# A nanobody against a YchJ family protein

A phenylalanine on one strand of a YchJ family protein from Sulfurimonadaceae marks the site considered here. Glutamates lie along the same strand, and a nearby helix presents leucine, isoleucine and histidine. The binder is a nanobody of 122 residues. All structures and outcomes here are computed predictions, and none is an experimental measurement.

Target sequence, possibly one domain of the protein: MSCYCGSDKTYETCCAPYVNGTLPAQHAETLMRARYCAYVLGRGEFLVATTVPARQVPEDADLITAHAKNTSWLKLDILRSVEADSEASVEFKAYYKEADGIMRVHHELSTFIKMEGHWYYDEGEFYHVSIGRNESCPCGSGKKYKKCCGSAV

Starting nanobody: QVQLQESGGGLVQAGGSLRLSCAASGTTKNIFETGWYRQAPGKEREFVATIFFFRMKAYADSVKGRFTISRDNAKNTVYLQMNSLKPEDTAVYYCAVEQFDTENPRVEYHYWGQGTQVTVSS

Numbering runs sequentially along each chain, without an antibody numbering scheme. In the starting model, the nanobody's CDR2 loop pairs with the target strand through backbone hydrogen bonds to Gly124 and Phe126, while CDR1, CDR2 and CDR3 all meet the helix bearing target Leu63, Ile64 and His67. Each step mutates the running best and is compared with it.

## CDR2 between helix and strand

The first step mutates Phe52 to Tyr, Phe53 to Glu and Phe54 to Tyr, all in CDR2, for a large predicted loss. The original rings rest on target Phe126, the Leu63 helix, and Leu47 and Ile64, respectively. The variant cannot be placed reliably. A charge against a hydrophobic helix is a plausible cause, but the mutations are not separated.

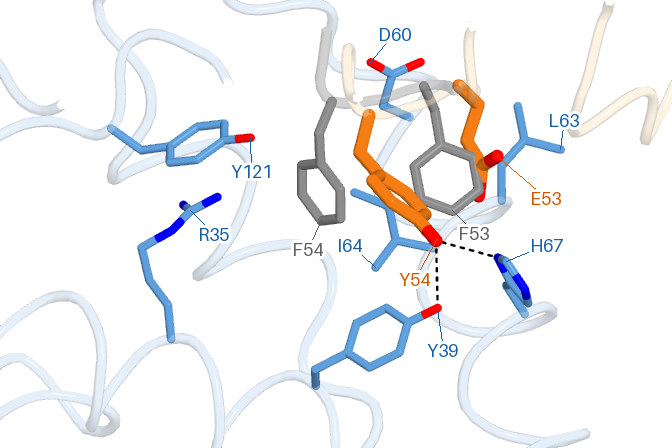
Phe54 to Tyr and Phe53 to Glu near target Leu63, Ile64 and His67, with old side chains gray, new ones orange and target residues blue. The close-ups each come from a single predicted structure, whose polar contacts are dashed; the text counts only contacts that most of the models share.

Ala58 to Leu in CDR2, together with Pro105 to Ser in CDR3, is expected to hurt. Leucine keeps target Phe126 and adds His128, but nanobody Phe47 and Thr50 lose those same partners. Serine stays against target Ala66 without proline's backbone hydrogen bond to Asn70. Either mutation could be responsible, and the starting design stands.

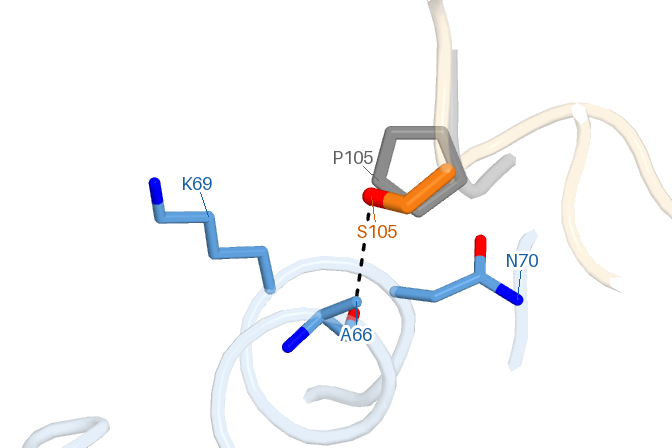
Pro105 to Ser beside target Ala66 and Asn70.

Mutating Phe53 to Ile and Arg55 to Asn in CDR2 brings a predicted gain. Nanobody Arg55 sits close to the target's own Arg55, and neutral asparagine plausibly relieves that repulsion while keeping the backbone bond to Gly124 and touching Glu123. Isoleucine trades target Leu63 and His67 for Asp60, retaining Ile64. As the binder resettles, its Phe32 and Phe100 pick up Leu63, and its Phe54 reaches target Tyr121. The pair shares the credit and enters the running best.

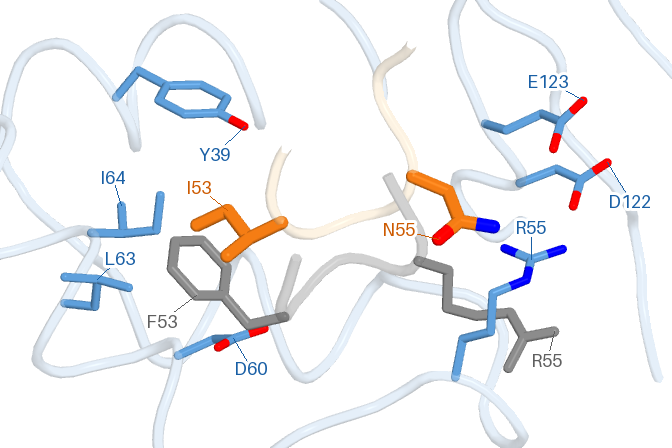
Arg55 to Asn and Phe53 to Ile with target Arg55, Asp60, Ile64 and Glu123.

## The hydrophobic face around target Ile64

Phe32 to Trp in CDR1 with Glu98 to Leu in CDR3 is predicted to be neutral. The larger ring adds target Ile64 to its contacts with Leu63 and His67, while position 98 has no lasting partner in either form. Tryptophan appears to fit, but neither mutation is kept.

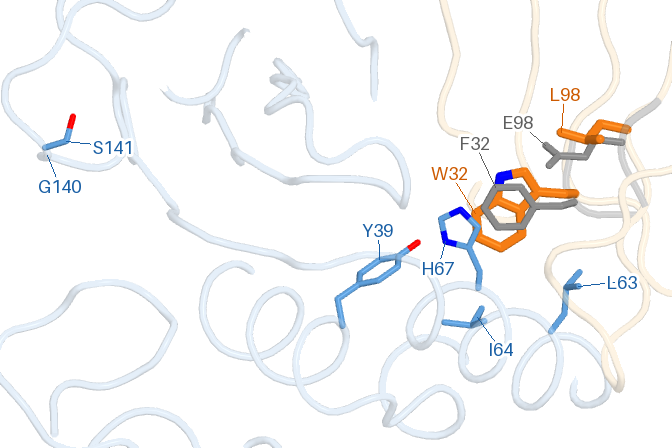
Phe32 to Trp and Glu98 to Leu, with target residues including Leu63, Ile64 and His67.

The next step combines Phe54 to Trp, Asn55 to Leu and Pro105 to Leu, with little predicted change. Phe54 occupies a pocket formed by target Leu47, Val48, Thr51, Asp60, Ile64 and Tyr121, whereas tryptophan lies against Ile64 and His67. Leu55 preserves the bond to target Gly124, which needs only backbone atoms, and Leu105 retains Ala66 but loses the bond to Asn70. The running best is unchanged.

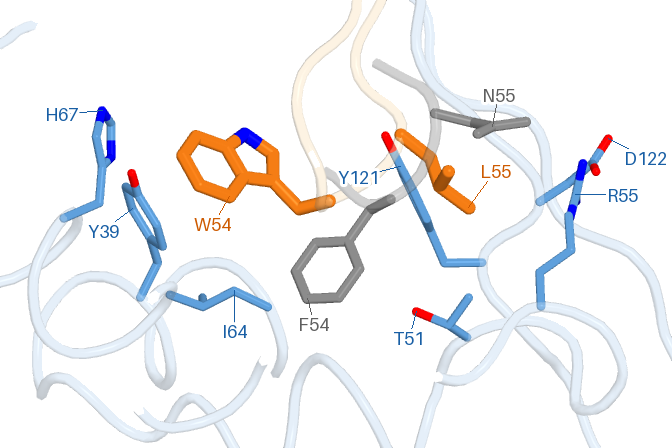
Phe54 to Trp and Asn55 to Leu near target Arg55, Ile64, His67 and Tyr121.

A large loss is predicted when Phe32, Phe54 and Asn55 each become Ser. No dependable arrangement of the complex emerges. Serine is small and polar, so losing the rings that cover target Leu63, His67 and the Ile64 pocket probably removes too much buried surface.

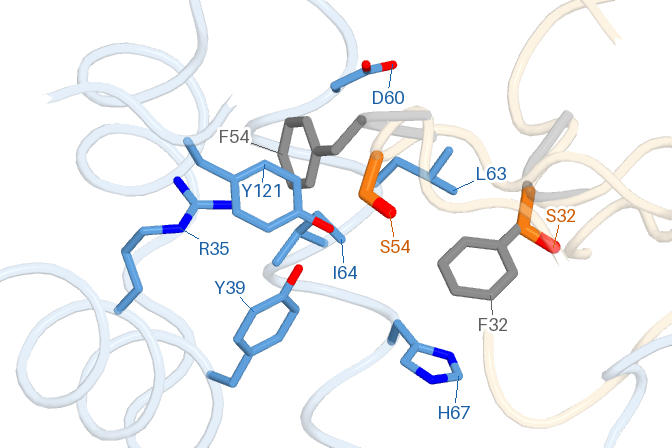
Phe54 to Ser and Phe32 to Ser, laid onto the earlier design's pose near target Leu63, Ile64 and His67.

Glu33 to His in CDR1 plus Phe54 to Ile is predicted to be deleterious. Neither residue at 33 engages the target consistently, and Ile54 keeps only target Ile64 from the pocket. Isoleucine's branch close to the backbone may suit this loop poorly, although an indirect effect of His33 is also possible.

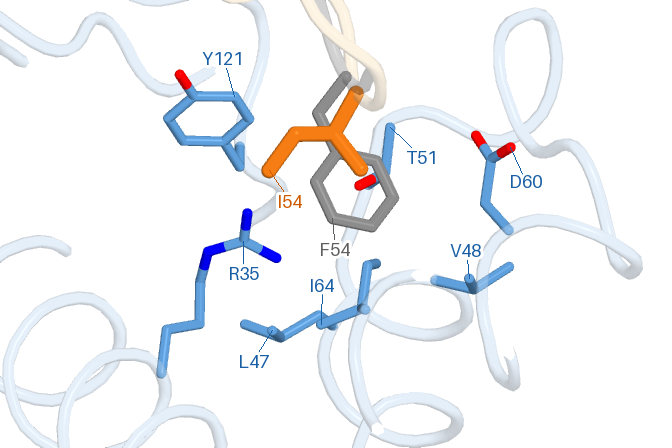
Phe54 to Ile among target Leu47, Val48, Thr51, Ile64 and Tyr121.

## The strand around target Phe126 and the CDR3 margin

Ala58 to Leu, now with Glu108 to Arg and His110 to Tyr in CDR3, is expected to make no real difference. Leucine extends from target Phe126 to Tyr127 and His128. Nanobody Arg108 only grazes target His67 and Asn70, and position 110 stays uninvolved. The wider contact earns no place in the running best.

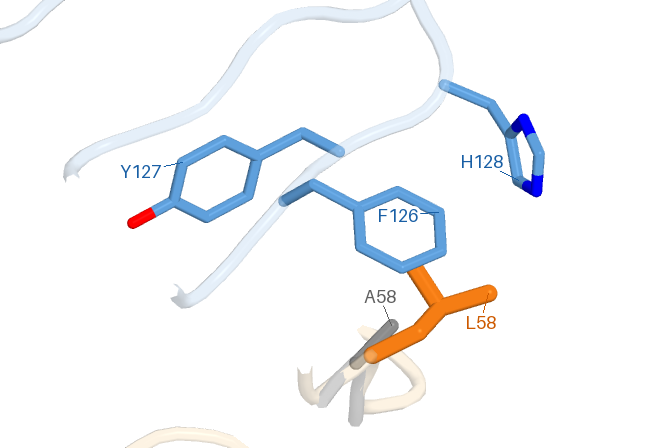
Ala58 to Leu against target Phe126, Tyr127 and His128.

Within CDR3, Glu98 to Leu, Glu108 to Tyr and His110 to Gln give a predicted loss. None of these positions holds the target before or after, so their contacts do not explain the result, though the binder's placement changes.

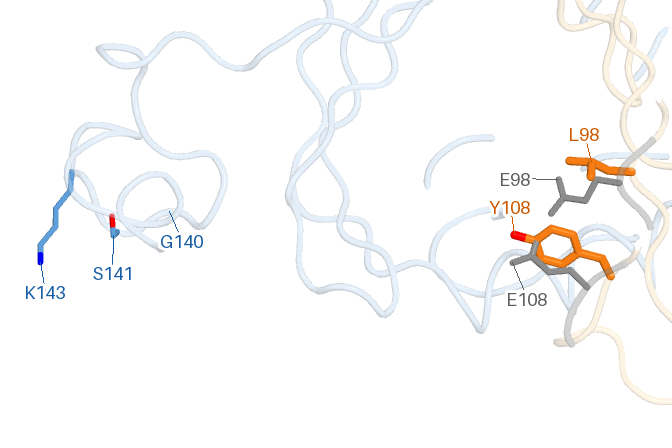
Glu108 to Tyr and Glu98 to Leu, shown with target Gly140, Ser141 and Lys143.

Pairing Ala58 to Leu with Arg106 to Ser in CDR3 leaves the prediction about level. Leucine now reaches target His128 and Asn134 as well as Phe126, and both residues at 106 merely brush target Asn70. Extra reach beyond Phe126 again shows no benefit and is not carried forward.

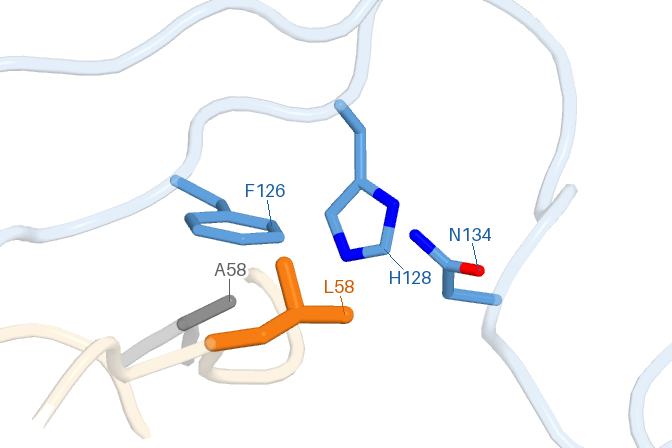
Ala58 to Leu with target Phe126, His128 and Asn134.

The CDR2 combination of Phe52 to Pro, Ala58 to Leu and Tyr59 to Phe is expected to hurt. Pro52 still touches target Phe126, Leu58 spreads to Tyr127 and His128, and Phe59 stays against Glu125. Elsewhere, nanobody Phe32 loses target His67 and Phe54 loses Tyr121. Proline restricts the backbone and may reshape the loop, but its effect is not isolated.

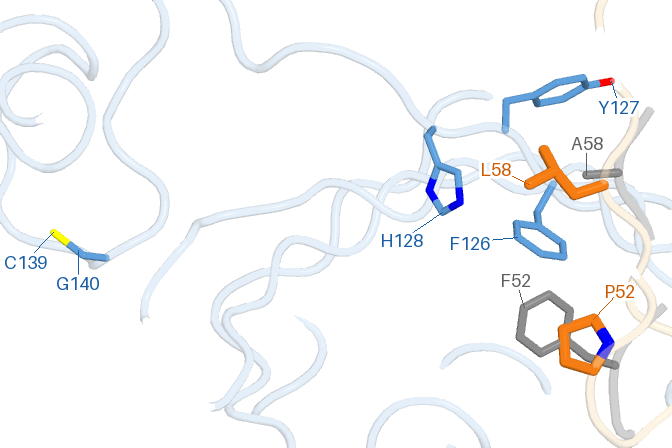
Ala58 to Leu and Phe52 to Pro near target Phe126, Tyr127 and His128.

Phe52 to Leu, Phe54 to Tyr and, in CDR3, Phe100 to Leu are together predicted to be neutral, and are left behind. Leu52 keeps target Phe126 and Leu100 keeps Leu63 and His67, suggesting that neither position requires a ring. Tyr54 retains much of the pocket, so that mutation alone is unlikely to explain the first step's loss.

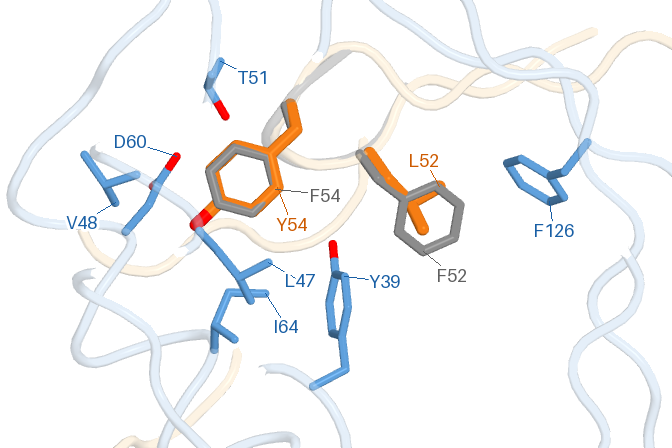
Phe54 to Tyr and Phe52 to Leu with target Leu47, Val48, Ile64 and Phe126.

Asn30 to Ile in CDR1, Lys57 to Gln in CDR2 and Glu108 to Asp in CDR3 are predicted to be strongly deleterious. The variant has no trustworthy docked position. In the running best, Asn30 touches target Leu63, nanobody Glu108 lacks a stable partner, and Lys57 forms a salt bridge with target Glu123 alongside backbone bonds to Gly124 and Phe126. Glutamine cannot supply the charge, making it the leading suspect.

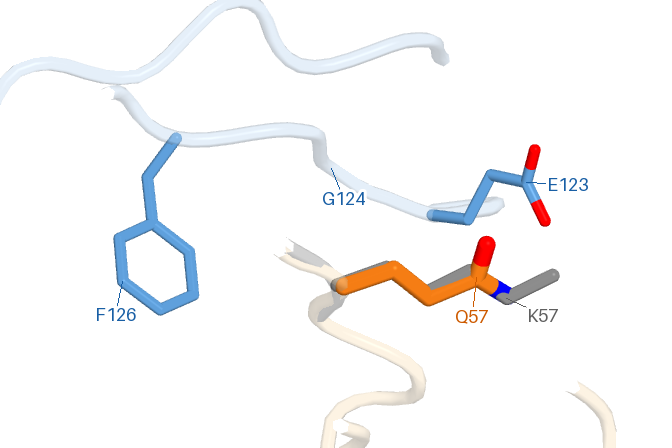
Lys57 to Gln, laid onto the earlier design's pose beside target Glu123, Gly124 and Phe126.

## The helix face and neighbouring target Tyr39

Phe32 to Tyr with Met56 to Tyr in CDR2 produces a large predicted loss. Methionine lies against target Glu108 and Phe126; tyrosine keeps both, adds Tyr121 and hydrogen bonds to Tyr39. Meanwhile, Tyr32 only skims target Leu63 and His67, and nanobody Phe54 loses Tyr121. The bulkier residue at 56 may displace its neighbours, or the hydroxyl at 32 may fit the helix poorly.

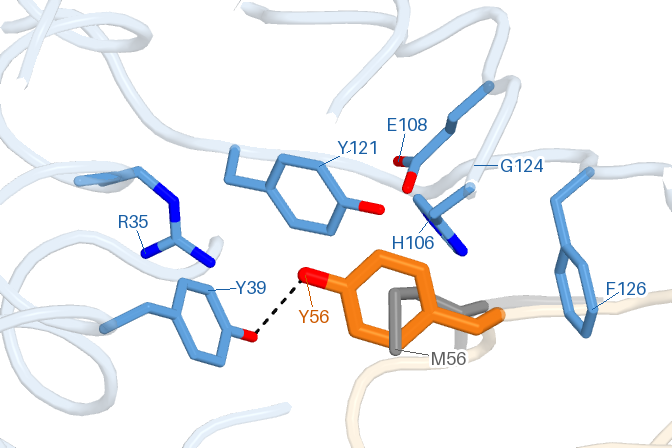
Met56 to Tyr among target Tyr39, Glu108, Tyr121 and Phe126.

In CDR1, Phe32 to Gln and Glu33 to Asp are expected to hurt. Glutamine replaces the ring's packing against target Leu63 and His67 with a hydrogen bond to His67, while position 33 remains without a partner. The new bond seems a poor exchange for nonpolar coverage.

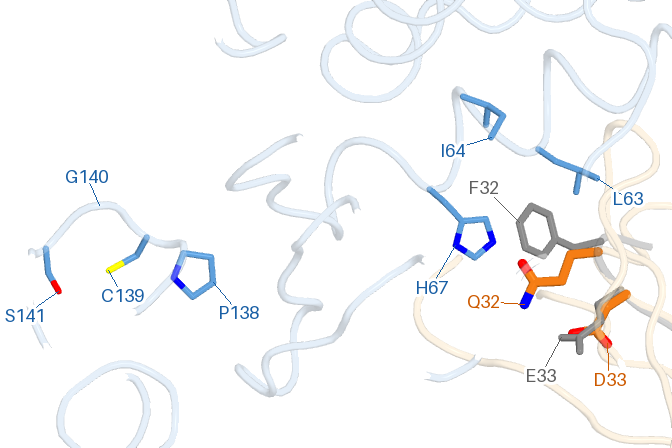
Phe32 to Gln and Glu33 to Asp, with target residues including Leu63, Ile64 and His67.

Ile53 to Ala, Phe54 to Tyr and Arg106 to Asn are predicted to hurt severely. Alanine loses target Ile64 and scarcely reaches Asp60. Tyr54 contacts only target Tyr39 and Ile64, and position 106 remains marginal at Asn70. Since tyrosine at 54 is tolerated in another combination, the lost bulk at 53 is the likelier cause.

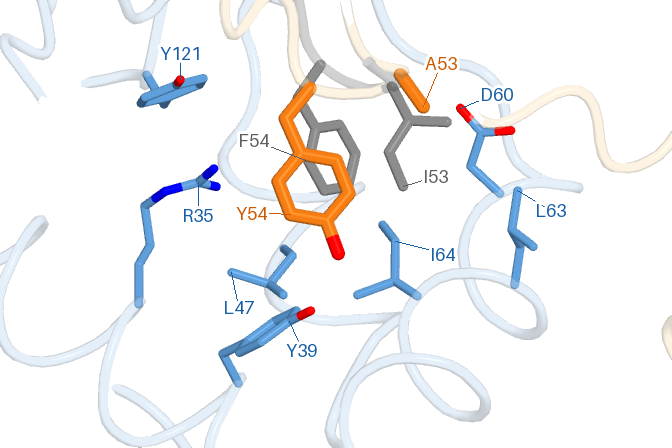
Phe54 to Tyr and Ile53 to Ala near target Tyr39, Asp60 and Ile64.

Phe32 to Trp, Phe54 to Leu and Met56 to Gln are predicted to be beneficial. Tryptophan spans target Leu63, Ile64 and His67, while Leu54 keeps only Ile64. Gln56 gives up target Glu108, retains Phe126 and hydrogen bonds to Tyr39, with less bulk than tyrosine. Nanobody Asn55 also gains a hydrogen bond to target Glu123. No mutation can claim the gain alone: Trp32 and a bond to Tyr39 each appear earlier without improvement. All three join the running best, showing that the pocket need not be filled by residue 54.

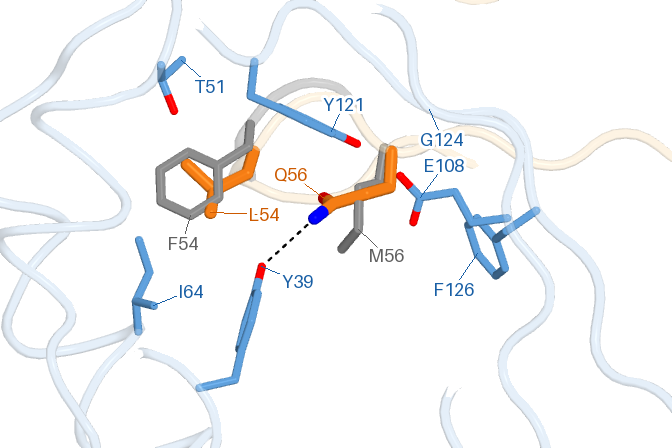
Phe54 to Leu and Met56 to Gln with target Tyr39, Ile64, Tyr121 and Phe126.

Gln99 to Lys and Thr102 to Leu, both in CDR3, have no appreciable predicted effect. Position 99 makes no persistent contact, and Leu102 keeps threonine's contacts with target Asp62 and Leu63 while losing Ala66. Added hydrophobicity seems to offer little here, and the running best stands.

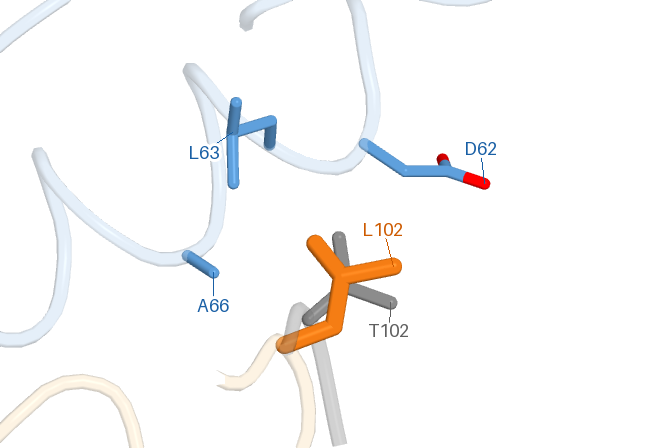
Thr102 to Leu near target Asp62, Leu63 and Ala66, with the old binder laid onto the new pose.

## The whole interface

The best design overall carries Trp32, Ile53, Leu54, Asn55 and Gln56. Its interface is modelled with confidence, and it represents a large predicted gain over the start.

Final nanobody: QVQLQESGGGLVQAGGSLRLSCAASGTTKNIWETGWYRQAPGKEREFVATIFILNQKAYADSVKGRFTISRDNAKNTVYLQMNSLKPEDTAVYYCAVEQFDTENPRVEYHYWGQGTQVTVSS

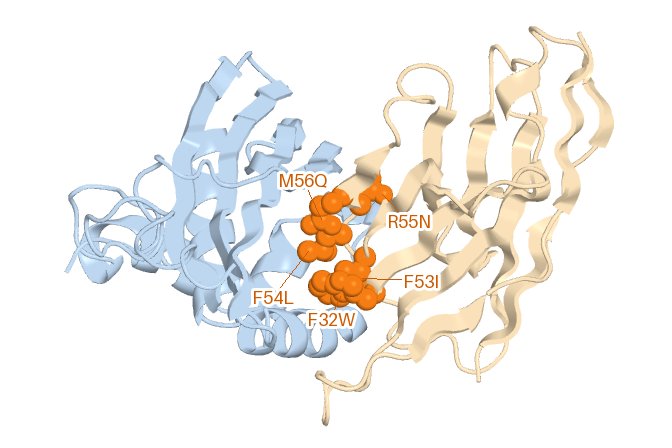
The final complex, with the target pale blue, the binder pale orange and side chains that differ from the start as orange spheres.

The predictions favor nonpolar coverage of target Leu63, Ile64 and His67. This comes from tryptophan or phenylalanine at nanobody position 32, a substantial hydrophobic residue such as isoleucine at 53, leucine or a ring at 54, and phenylalanine or leucine at 100.

Along the target strand, they favor CDR2 backbone pairing with Gly124 and Phe126, an uncharged residue at 55 facing target Arg55, and Lys57 opposite target Glu123. In the best design, nanobody Phe52 and Ala58 cover target Phe126, Gln56 hydrogen bonds to target Tyr39, and framework Lys64 pairs with target Glu125.

The predictions disfavor combinations that put serine, glutamine or tyrosine at 32, alanine or glutamate at 53, serine or isoleucine at 54, proline at 52 or tyrosine at 56, or that remove the charge at 57. Each warning rests on mutations made together. Enlarging Ala58 or altering the CDR3 margin brings no predicted advantage in the combinations tried.